Client: The target is a DUF3791 domain-containing protein from Bacteroidales: MTPIHDEAYHAILEAKYARIINEISQMHSVSLEDAMDIFYNSPLLPLLEEGVADLHCRSDKYLAEEIWREQGQGTGMK

The starting antibody Fv is: VH: EVQLQQSGPELVKPGASVKMSCKASGYTFTTYIMHWVKQKPGQGLEWIGYISPKYDFIKYNEKFKGKATLTSDKSSSTAYMELSSLTSEDSAVYYCARIRLFDYWGQGTLVTVSA VL: DIVMTQSPATLSVTPGDRVSLSCRASQSVSFLLHWYRQKSHESPRLLIKYASRLYSGIPSRFSGSGSGSDFTLSINSVEPEDVGVYYCQNGRSLPFTFGSGTKLEIK

This is the structural model for those sequences.
């Protein structure tokens, strides 16, 4: 899929990012600061930004769980 | 402790290629994206691109497409960058840096292109 | 590409001074602005993430403020170890871009 350059689309996508961050925080009882770090440092984020396999269309909860699962593999979290 | 250990300095002739490495330790290599950054002597920082070792997903700064090639080897936890068709403009220190925030940096690989 | 403009280019100070370094973006980077310090012959080091959040292990004399297009890094009492070049970085959109740097030096 082509890169997205429209400012309106960027705003919609960044609103989705905020919802995903909130889901991580709520679902796993971590601070918003920690959830932000988990989200922005995820190897999944570049795929979401580029629209790979329509990931940007997946639910906020689905993406929050996938991002959480991946970071747990790298941090040694309980 | 997270460490990114880069390969040693390279002295190369114009037109040649060079391949440098960045070996990661202290974390699971596939969990985070590896970025590469150029710094010419006495100048600022220029983002080259990244590679996700987990997905083999690669993105380049347009300025470096055709110049830089990023690869990784999961079994050795090592990211690589190859620079081709070298000119004096490619003389710089090249850093690898981990994740979007660049929280850990390698020590840099000096490339000197001299006739 | 988002152009990051830093000022001043060089700042000469006395230990104990309060200093502020400016960074301006040609387009909004929201809060996704990060600050680094590079000491002579070293790799850059992350100081401040998300415009205002101190990175782990960074002394509390450092602070960051701003959002959108105008950002400031402040040091409330400069120490000799703070010499180096300070860079701001667009972390919002690709390509990631850095400012040209502010060199902090001691008189």
């Amino acid at each position: 899929m082509t890169p997205i350059h429209d400012e309106a689309y960027h705003a919609i996508l960044e609103a989705k990012y905020a919802r995903i961050i909130n889901e991580i925080s709520q679902m796993h009882s971590v601070s918003l600061e920690d959830a932000m770090d988990i989200f922005y440092n995820s190897p999944l984020l570049p795929l979401l930004e580029e629209g790979v396999a329509d990931l940007h269309c997946r639910s906020d909860k689905y993406l929050a769980e996938e991002i959480w699962r991946e970071q747990g593999q790298g941090t040694g979290m309980k | 402790e997270v460490q990114l250990q880069q390969s040693g300095p390279e002295l190369v002739k114009p037109g040649a290629s060079v391949k440098m490495s960045c070996k990661a330790s202290g974390y699971t290599f596939t969990t985070y994206i590896m970025h590469w950054v150029k710094q010419k002597p006495g100048q600022g920082l220029e983002w080259i691109g990244y590679i996700s070792p987990k997905y083999d997903f690669i993105k380049y700064n347009e300025k470096f497409k055709g110049k830089a090639t990023l690869t990784s080897d999961k079994s050795s936890s090592t990211a690589y960058m190859e620079l081709s068709s070298l000119t004096s403009e490619d003389s710089a220190v090249y850093y690898c840096a981990r994740i979007r925030l660049f929280d850990y940096w390698g020590q840099g690989t000096l490339v000197t292109v001299s006739a | 590409d988002i152009v990051m403009t830093q000022s001043p280019a060089t700042l000469s100070v006395t230990p104990g001074d309060r200093v502020s370094l400016s960074c301006r973006a040609s387009q909004s980077v929201s809060f996704l602005l990060h600050w680094y310090r590079q000491k002579s012959h070293e790799s850059p080091r992350l100081l401040i993430k998300y415009a205002s959040r101190l990175y782990s292990g960074i002394p509390s004399r450092f602070s960051g403020s701003g959002s959108g297009s105008d950002f400031t890094l402040s040091i409330n009492s400069v120490e000799p170890e703070d010499v180096g070049v300070y860079y701001c970085q667009n972390g919002r959109s690709l390509p990631f871009t850095f400012g040209s740097g502010t060199k902090l030096e001691i008189k």

Consultant: All structures and binding outcomes here are computed, with none measured.

Client: Numbering each chain sequentially, what happens with heavy-chain F57L and light-chain L32E?

Consultant: F57, in CDR-H2, lies against target P46, L47, E50 and V52, while L32 touches target Y40. The mutant is a poorer predicted binder. L57 reaches only P46, and E32 still meets Y40. The smaller side chain at 57 probably covers too little surface, though the new charge may also cost something.

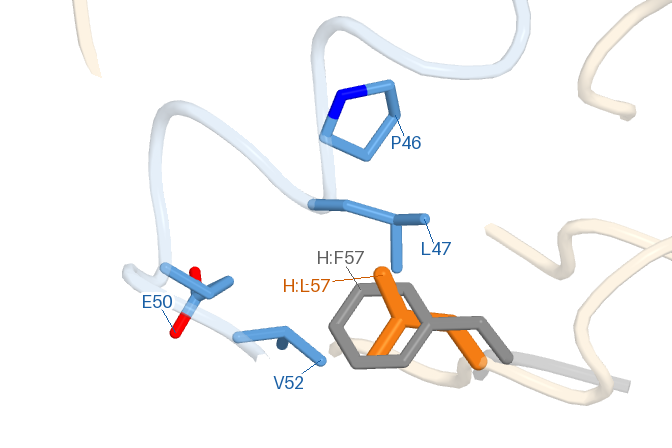
Heavy-chain F57L beside target P46, L47, E50 and V52, with the old side chain gray, the new one orange and target residues blue. Here and below, any dashes link polar atoms that lie close in one sampled model; the text follows the consensus of the predictions, so the two can differ.

Client: And heavy-chain F57S with light-chain L32I?

Consultant: These replace the same two residues, with the same contacts at stake. This is a far poorer predicted binder, and its placement is too uncertain to read contacts from. Serine plausibly leaves the hydrophobic patch uncovered, but its effect cannot be separated from that of isoleucine.

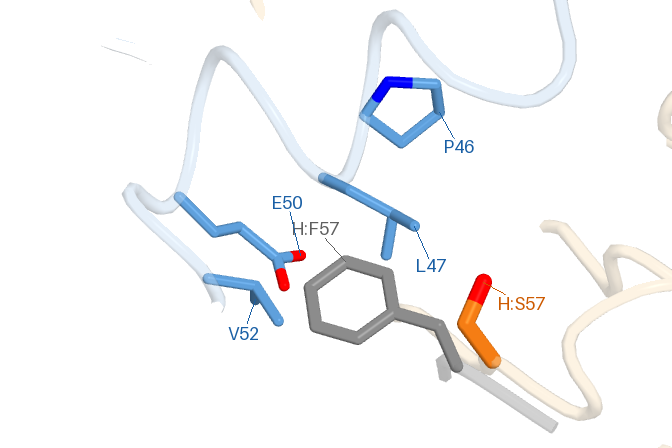
Heavy-chain F57S with target P46, L47, E50 and V52.

Client: What about heavy-chain T31V and Y32R, in CDR-H1?

Consultant: T31 hydrogen-bonds to the backbone of target G74, and Y32 rests against target N41. The pair gives a better predicted binder and becomes the parent sequence. V31 only grazes target P43 and G74, R32 grazes G74, and heavy-chain L101 now meets N41. These light contacts do not explain the gain.

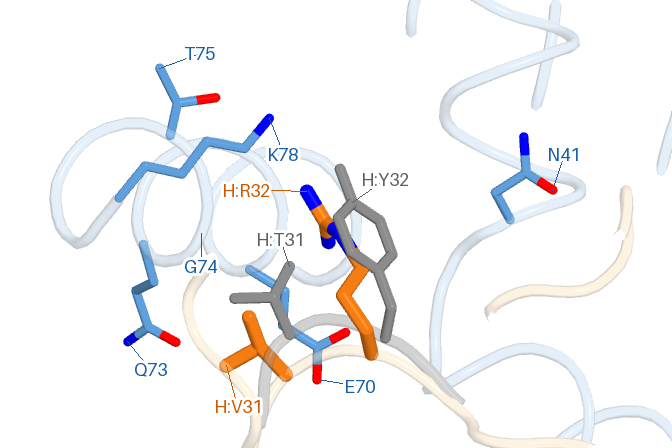
Heavy-chain T31V and Y32R near target N41, G74 and K78.

Client: Next, heavy-chain V31I, S52L and L101N?

Consultant: V31 and S52 both brush target P43, and L101 touches target N41. Again we get a better predicted binder, and all three changes carry forward. I31 sits against P43, and L52 against both P43 and P46. N101 has no lasting target contact, but heavy-chain R32 now hydrogen-bonds to the N41 backbone. Covering the nonpolar proline rings may help, though no single change can take the credit.

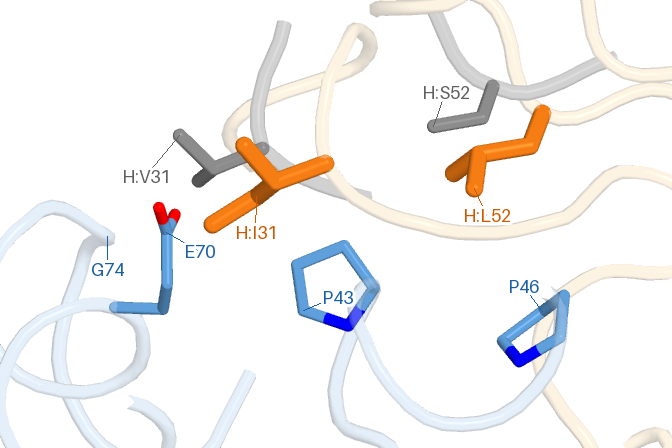
Heavy-chain V31I and S52L beside target P43 and P46.

Client: How do heavy-chain Y50S and R98E fare with light-chain Y50F?

Consultant: Heavy-chain Y50 touches target P46, and R98 skims target K78. Light-chain Y50 lies against target M36 and Y40 and hydrogen-bonds to D37. Together they make a much poorer predicted binder. S50 and E98 hold no stable target contacts, while F50 keeps its neighbors but lacks the hydroxyl for that bond. Losing either the bond or the proline cover could matter.

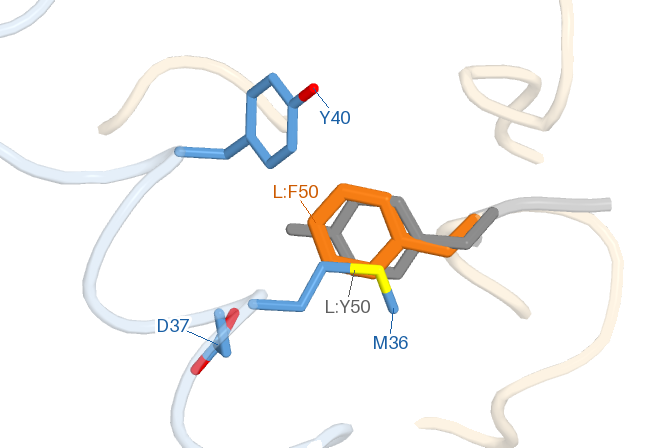
Light-chain Y50F with target M36, D37 and Y40.

Client: What of heavy-chain R98Q and light-chain K49N?

Consultant: R98 has only that faint contact with target K78, whereas K49, a framework residue, forms a salt bridge with target D37. The result is a far poorer predicted binder. Neither replacement engages the target steadily, and heavy-chain R32 loses its bond to target N41. Removing positive charges facing an acidic surface is a likely cause, though R98 may also support its own loop.

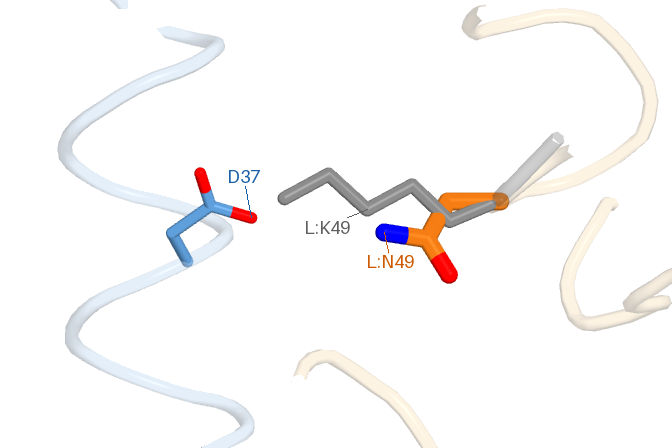
Light-chain K49N with target D37.

Client: Then heavy-chain T28L, Y50W and R100Y?

Consultant: T28 brushes target Q73, G74 and T75, Y50 touches target P46, and R100 in CDR-H3 pairs with target E49. This mutant is a much poorer predicted binder. L28 meets Q73, W50 stays on P46, and Y100 lies against target Y40, L45 and P46. The added packing apparently cannot replace the salt bridge, although the bulkier tryptophan may share the blame.

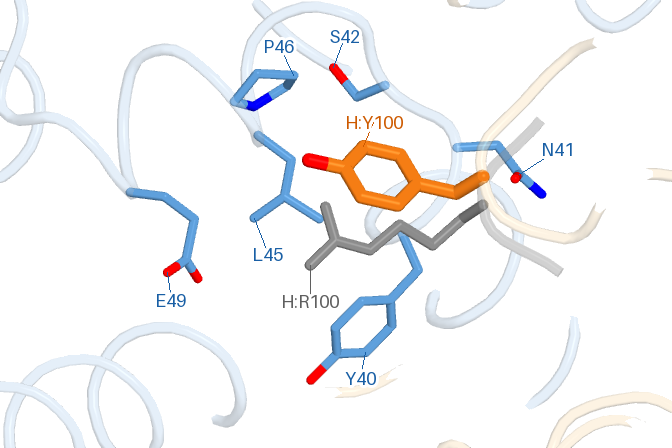
Heavy-chain R100Y near target Y40, L45, P46 and E49.

Client: Suppose we combine heavy-chain R32Y and Y55I with light-chain R53P?

Consultant: R32 hydrogen-bonds to the backbones of target N41 and K78, and Y55 touches target L47. R53 bonds to the target E33 backbone and forms a salt bridge with D37. The combination is a poorer predicted binder, so the parent sequence stays. Y32, I55 and P53 still touch N41, L47 and E33 respectively, but the polar links made by both arginines vanish, which may account for the drop.

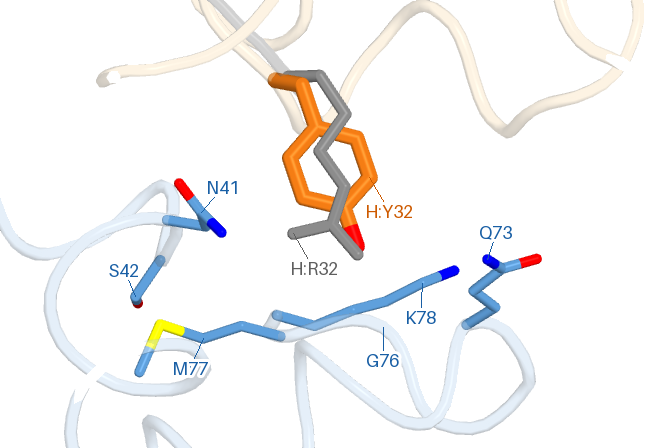
Heavy-chain R32Y near target N41 and K78.

Client: And heavy-chain Y50M and K59G with light-chain L32Y?

Consultant: Y50 covers target P46, K59 forms a salt bridge with target E50, and L32 touches target Y40. Here we have a far poorer predicted binder, with no reliable binding arrangement. Glycine cannot keep the salt bridge and tyrosine might crowd Y40, but these are guesses from chemistry.

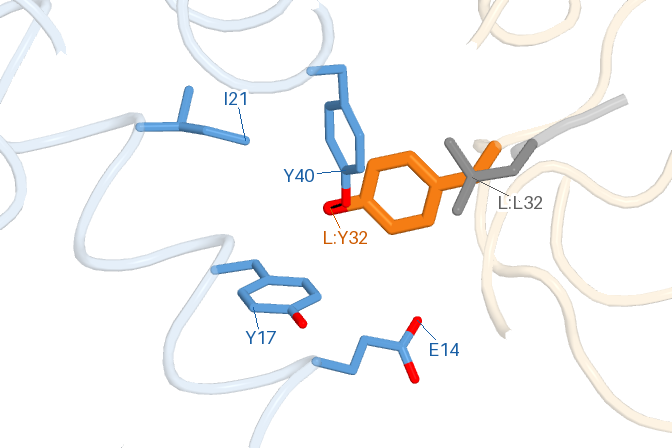
Light-chain L32Y near target E14, Y17, I21 and Y40.

Client: What do heavy-chain I31V and L52V do?

Consultant: Both original residues touch target P43, and L52 also reaches P46. The mutant is about as good a predicted binder as the parent sequence, which is retained. V31 makes only glancing contacts, but V52 still covers both prolines, and heavy-chain I33 and Y55 add contacts with them. This patch seems to tolerate smaller hydrophobic side chains at these two positions.

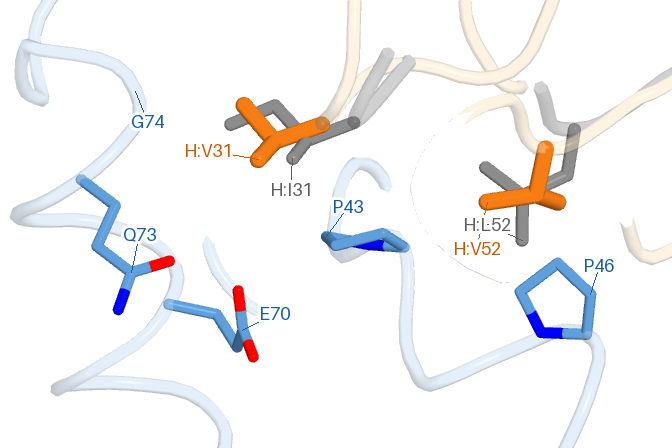
Heavy-chain I31V and L52V near target P43, P46 and G74.

Client: How about heavy-chain K54G and R100I with light-chain F31W?

Consultant: K54 and R100 form salt bridges with target E70 and E49 respectively, and F31 lies against target M36 and Y40. This is a much poorer predicted binder. G54 loses hold of the target, I100 touches Y40, and W31 keeps only M36. The lost charge pairs are the likeliest cause, echoing the earlier replacement of R100.

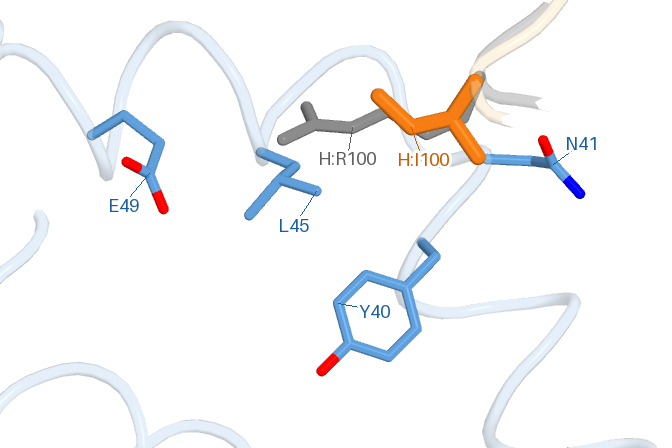
Heavy-chain R100I near target Y40, L45 and E49.

Client: And heavy-chain L52M with light-chain S93L?

Consultant: L52 spans target P43 and P46, while S93, in CDR-L3, just brushes target H10. The mutant is a better predicted binder and becomes the parent sequence. M52 keeps only P43, but L93 settles against H10, and heavy-chain Y55 gains contacts with target P43 and L44 plus a hydrogen bond to E70. Flexible methionine may let Y55 sit better, while leucine may extend the interface.

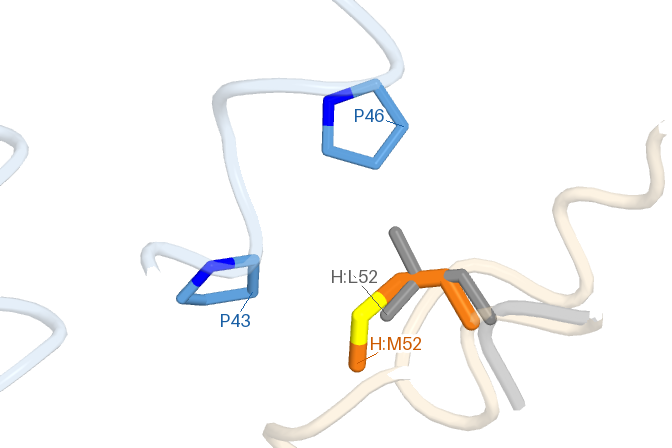
Heavy-chain L52M with target P43 and P46.

Client: What follows from heavy-chain Y50R and light-chain R92Y?

Consultant: Y50 rests on target P46, and R92 forms salt bridges with target E7 and E14. The pair yields a far poorer predicted binder. R50 keeps P46 and gains a salt bridge with target E49, while Y92 touches and hydrogen-bonds to E14 but loses E7. A new charge pair apparently does not make up for losing the light-chain charge, the heavy-chain ring, or both.

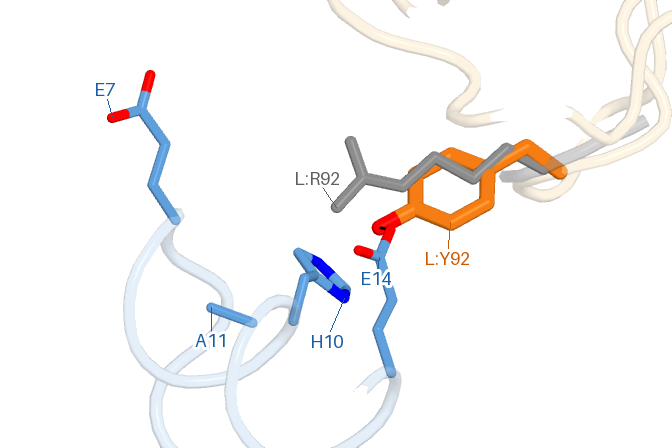
Light-chain R92Y with target E7, H10, A11 and E14.

Client: What about heavy-chain Y50F and F57L with light-chain F31W?

Consultant: Y50 touches target P46, F57 covers target P46, L47 and E50, and F31 meets target M36 and Y40. Conservative as they look, these changes give a much poorer predicted binder. F50 no longer holds P46, L57 loses L47, and W31 keeps both partners. Thinner cover of the P46 and L47 patch is a plausible reason, consistent with the earlier F57L mutant.

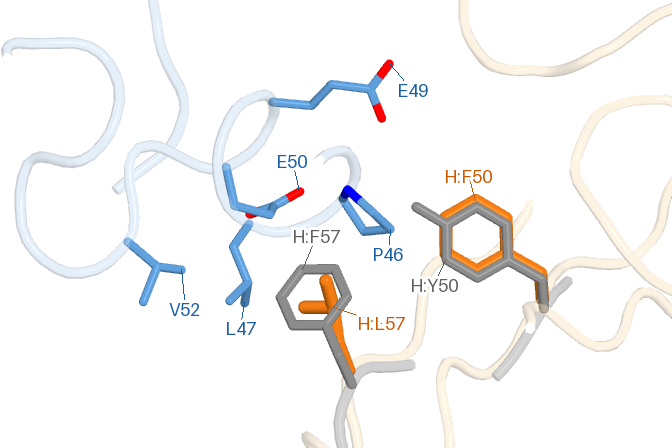
Heavy-chain F57L and Y50F near target P46, L47, E49, E50 and V52.

Client: And heavy-chain K59Y with light-chain L93S?

Consultant: K59 pairs with target E50, and L93 rests against target H10. This one is a poorer predicted binder. Y59 touches E50 without a salt bridge, and S93 only skims H10. Either loss could be responsible.

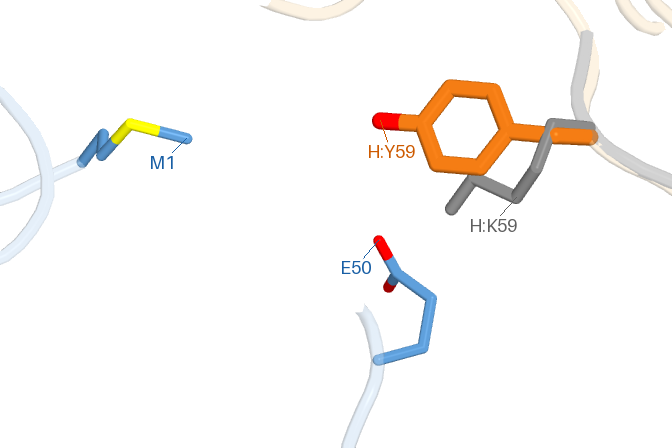
Heavy-chain K59Y with target M1 and E50.

Client: Which design comes out best overall?

Consultant: The one carrying heavy-chain T31I, Y32R, S52M and L101N with light-chain S93L. It is a far better predicted binder than the starting design, and its interface is modelled with confidence: VH: EVQLQQSGPELVKPGASVKMSCKASGYTFTIRIMHWVKQKPGQGLEWIGYIMPKYDFIKYNEKFKGKATLTSDKSSSTAYMELSSLTSEDSAVYYCARIRNFDYWGQGTLVTVSA VL: DIVMTQSPATLSVTPGDRVSLSCRASQSVSFLLHWYRQKSHESPRLLIKYASRLYSGIPSRFSGSGSGSDFTLSINSVEPEDVGVYYCQNGRLLPFTFGSGTKLEIK

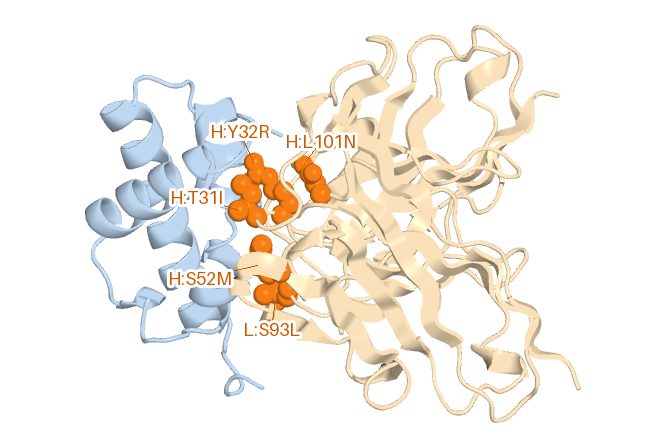
The final complex, with the target pale blue, the binder pale orange and side chains that differ from the start as orange spheres.

Client: So what does this target want from a binder?

Consultant: The predictions favor hydrophobic cover surrounded by positive charges. On the target's P43 to L47 patch, that means aromatic heavy-chain Y50, Y55 and F57, with more adaptable nonpolar residues at 31 and 52. Light-chain F31, L32 and Y50 cover the surface around target M36 and Y40, and L93 reaches target H10.

Around these, heavy-chain K54, K59 and R100 pair with target E70, E50 and E49. Light-chain K49 and R53 meet target D37, and R92 meets E7 and E14. Heavy-chain R32 adds hydrogen bonds to the target backbone.

The predictions argue against trading those charges for neutral side chains, shrinking heavy-chain F57, or replacing heavy-chain Y50 or R98. Since every mutant combines changes, these are recurring patterns, and the effect of any one residue remains an inference.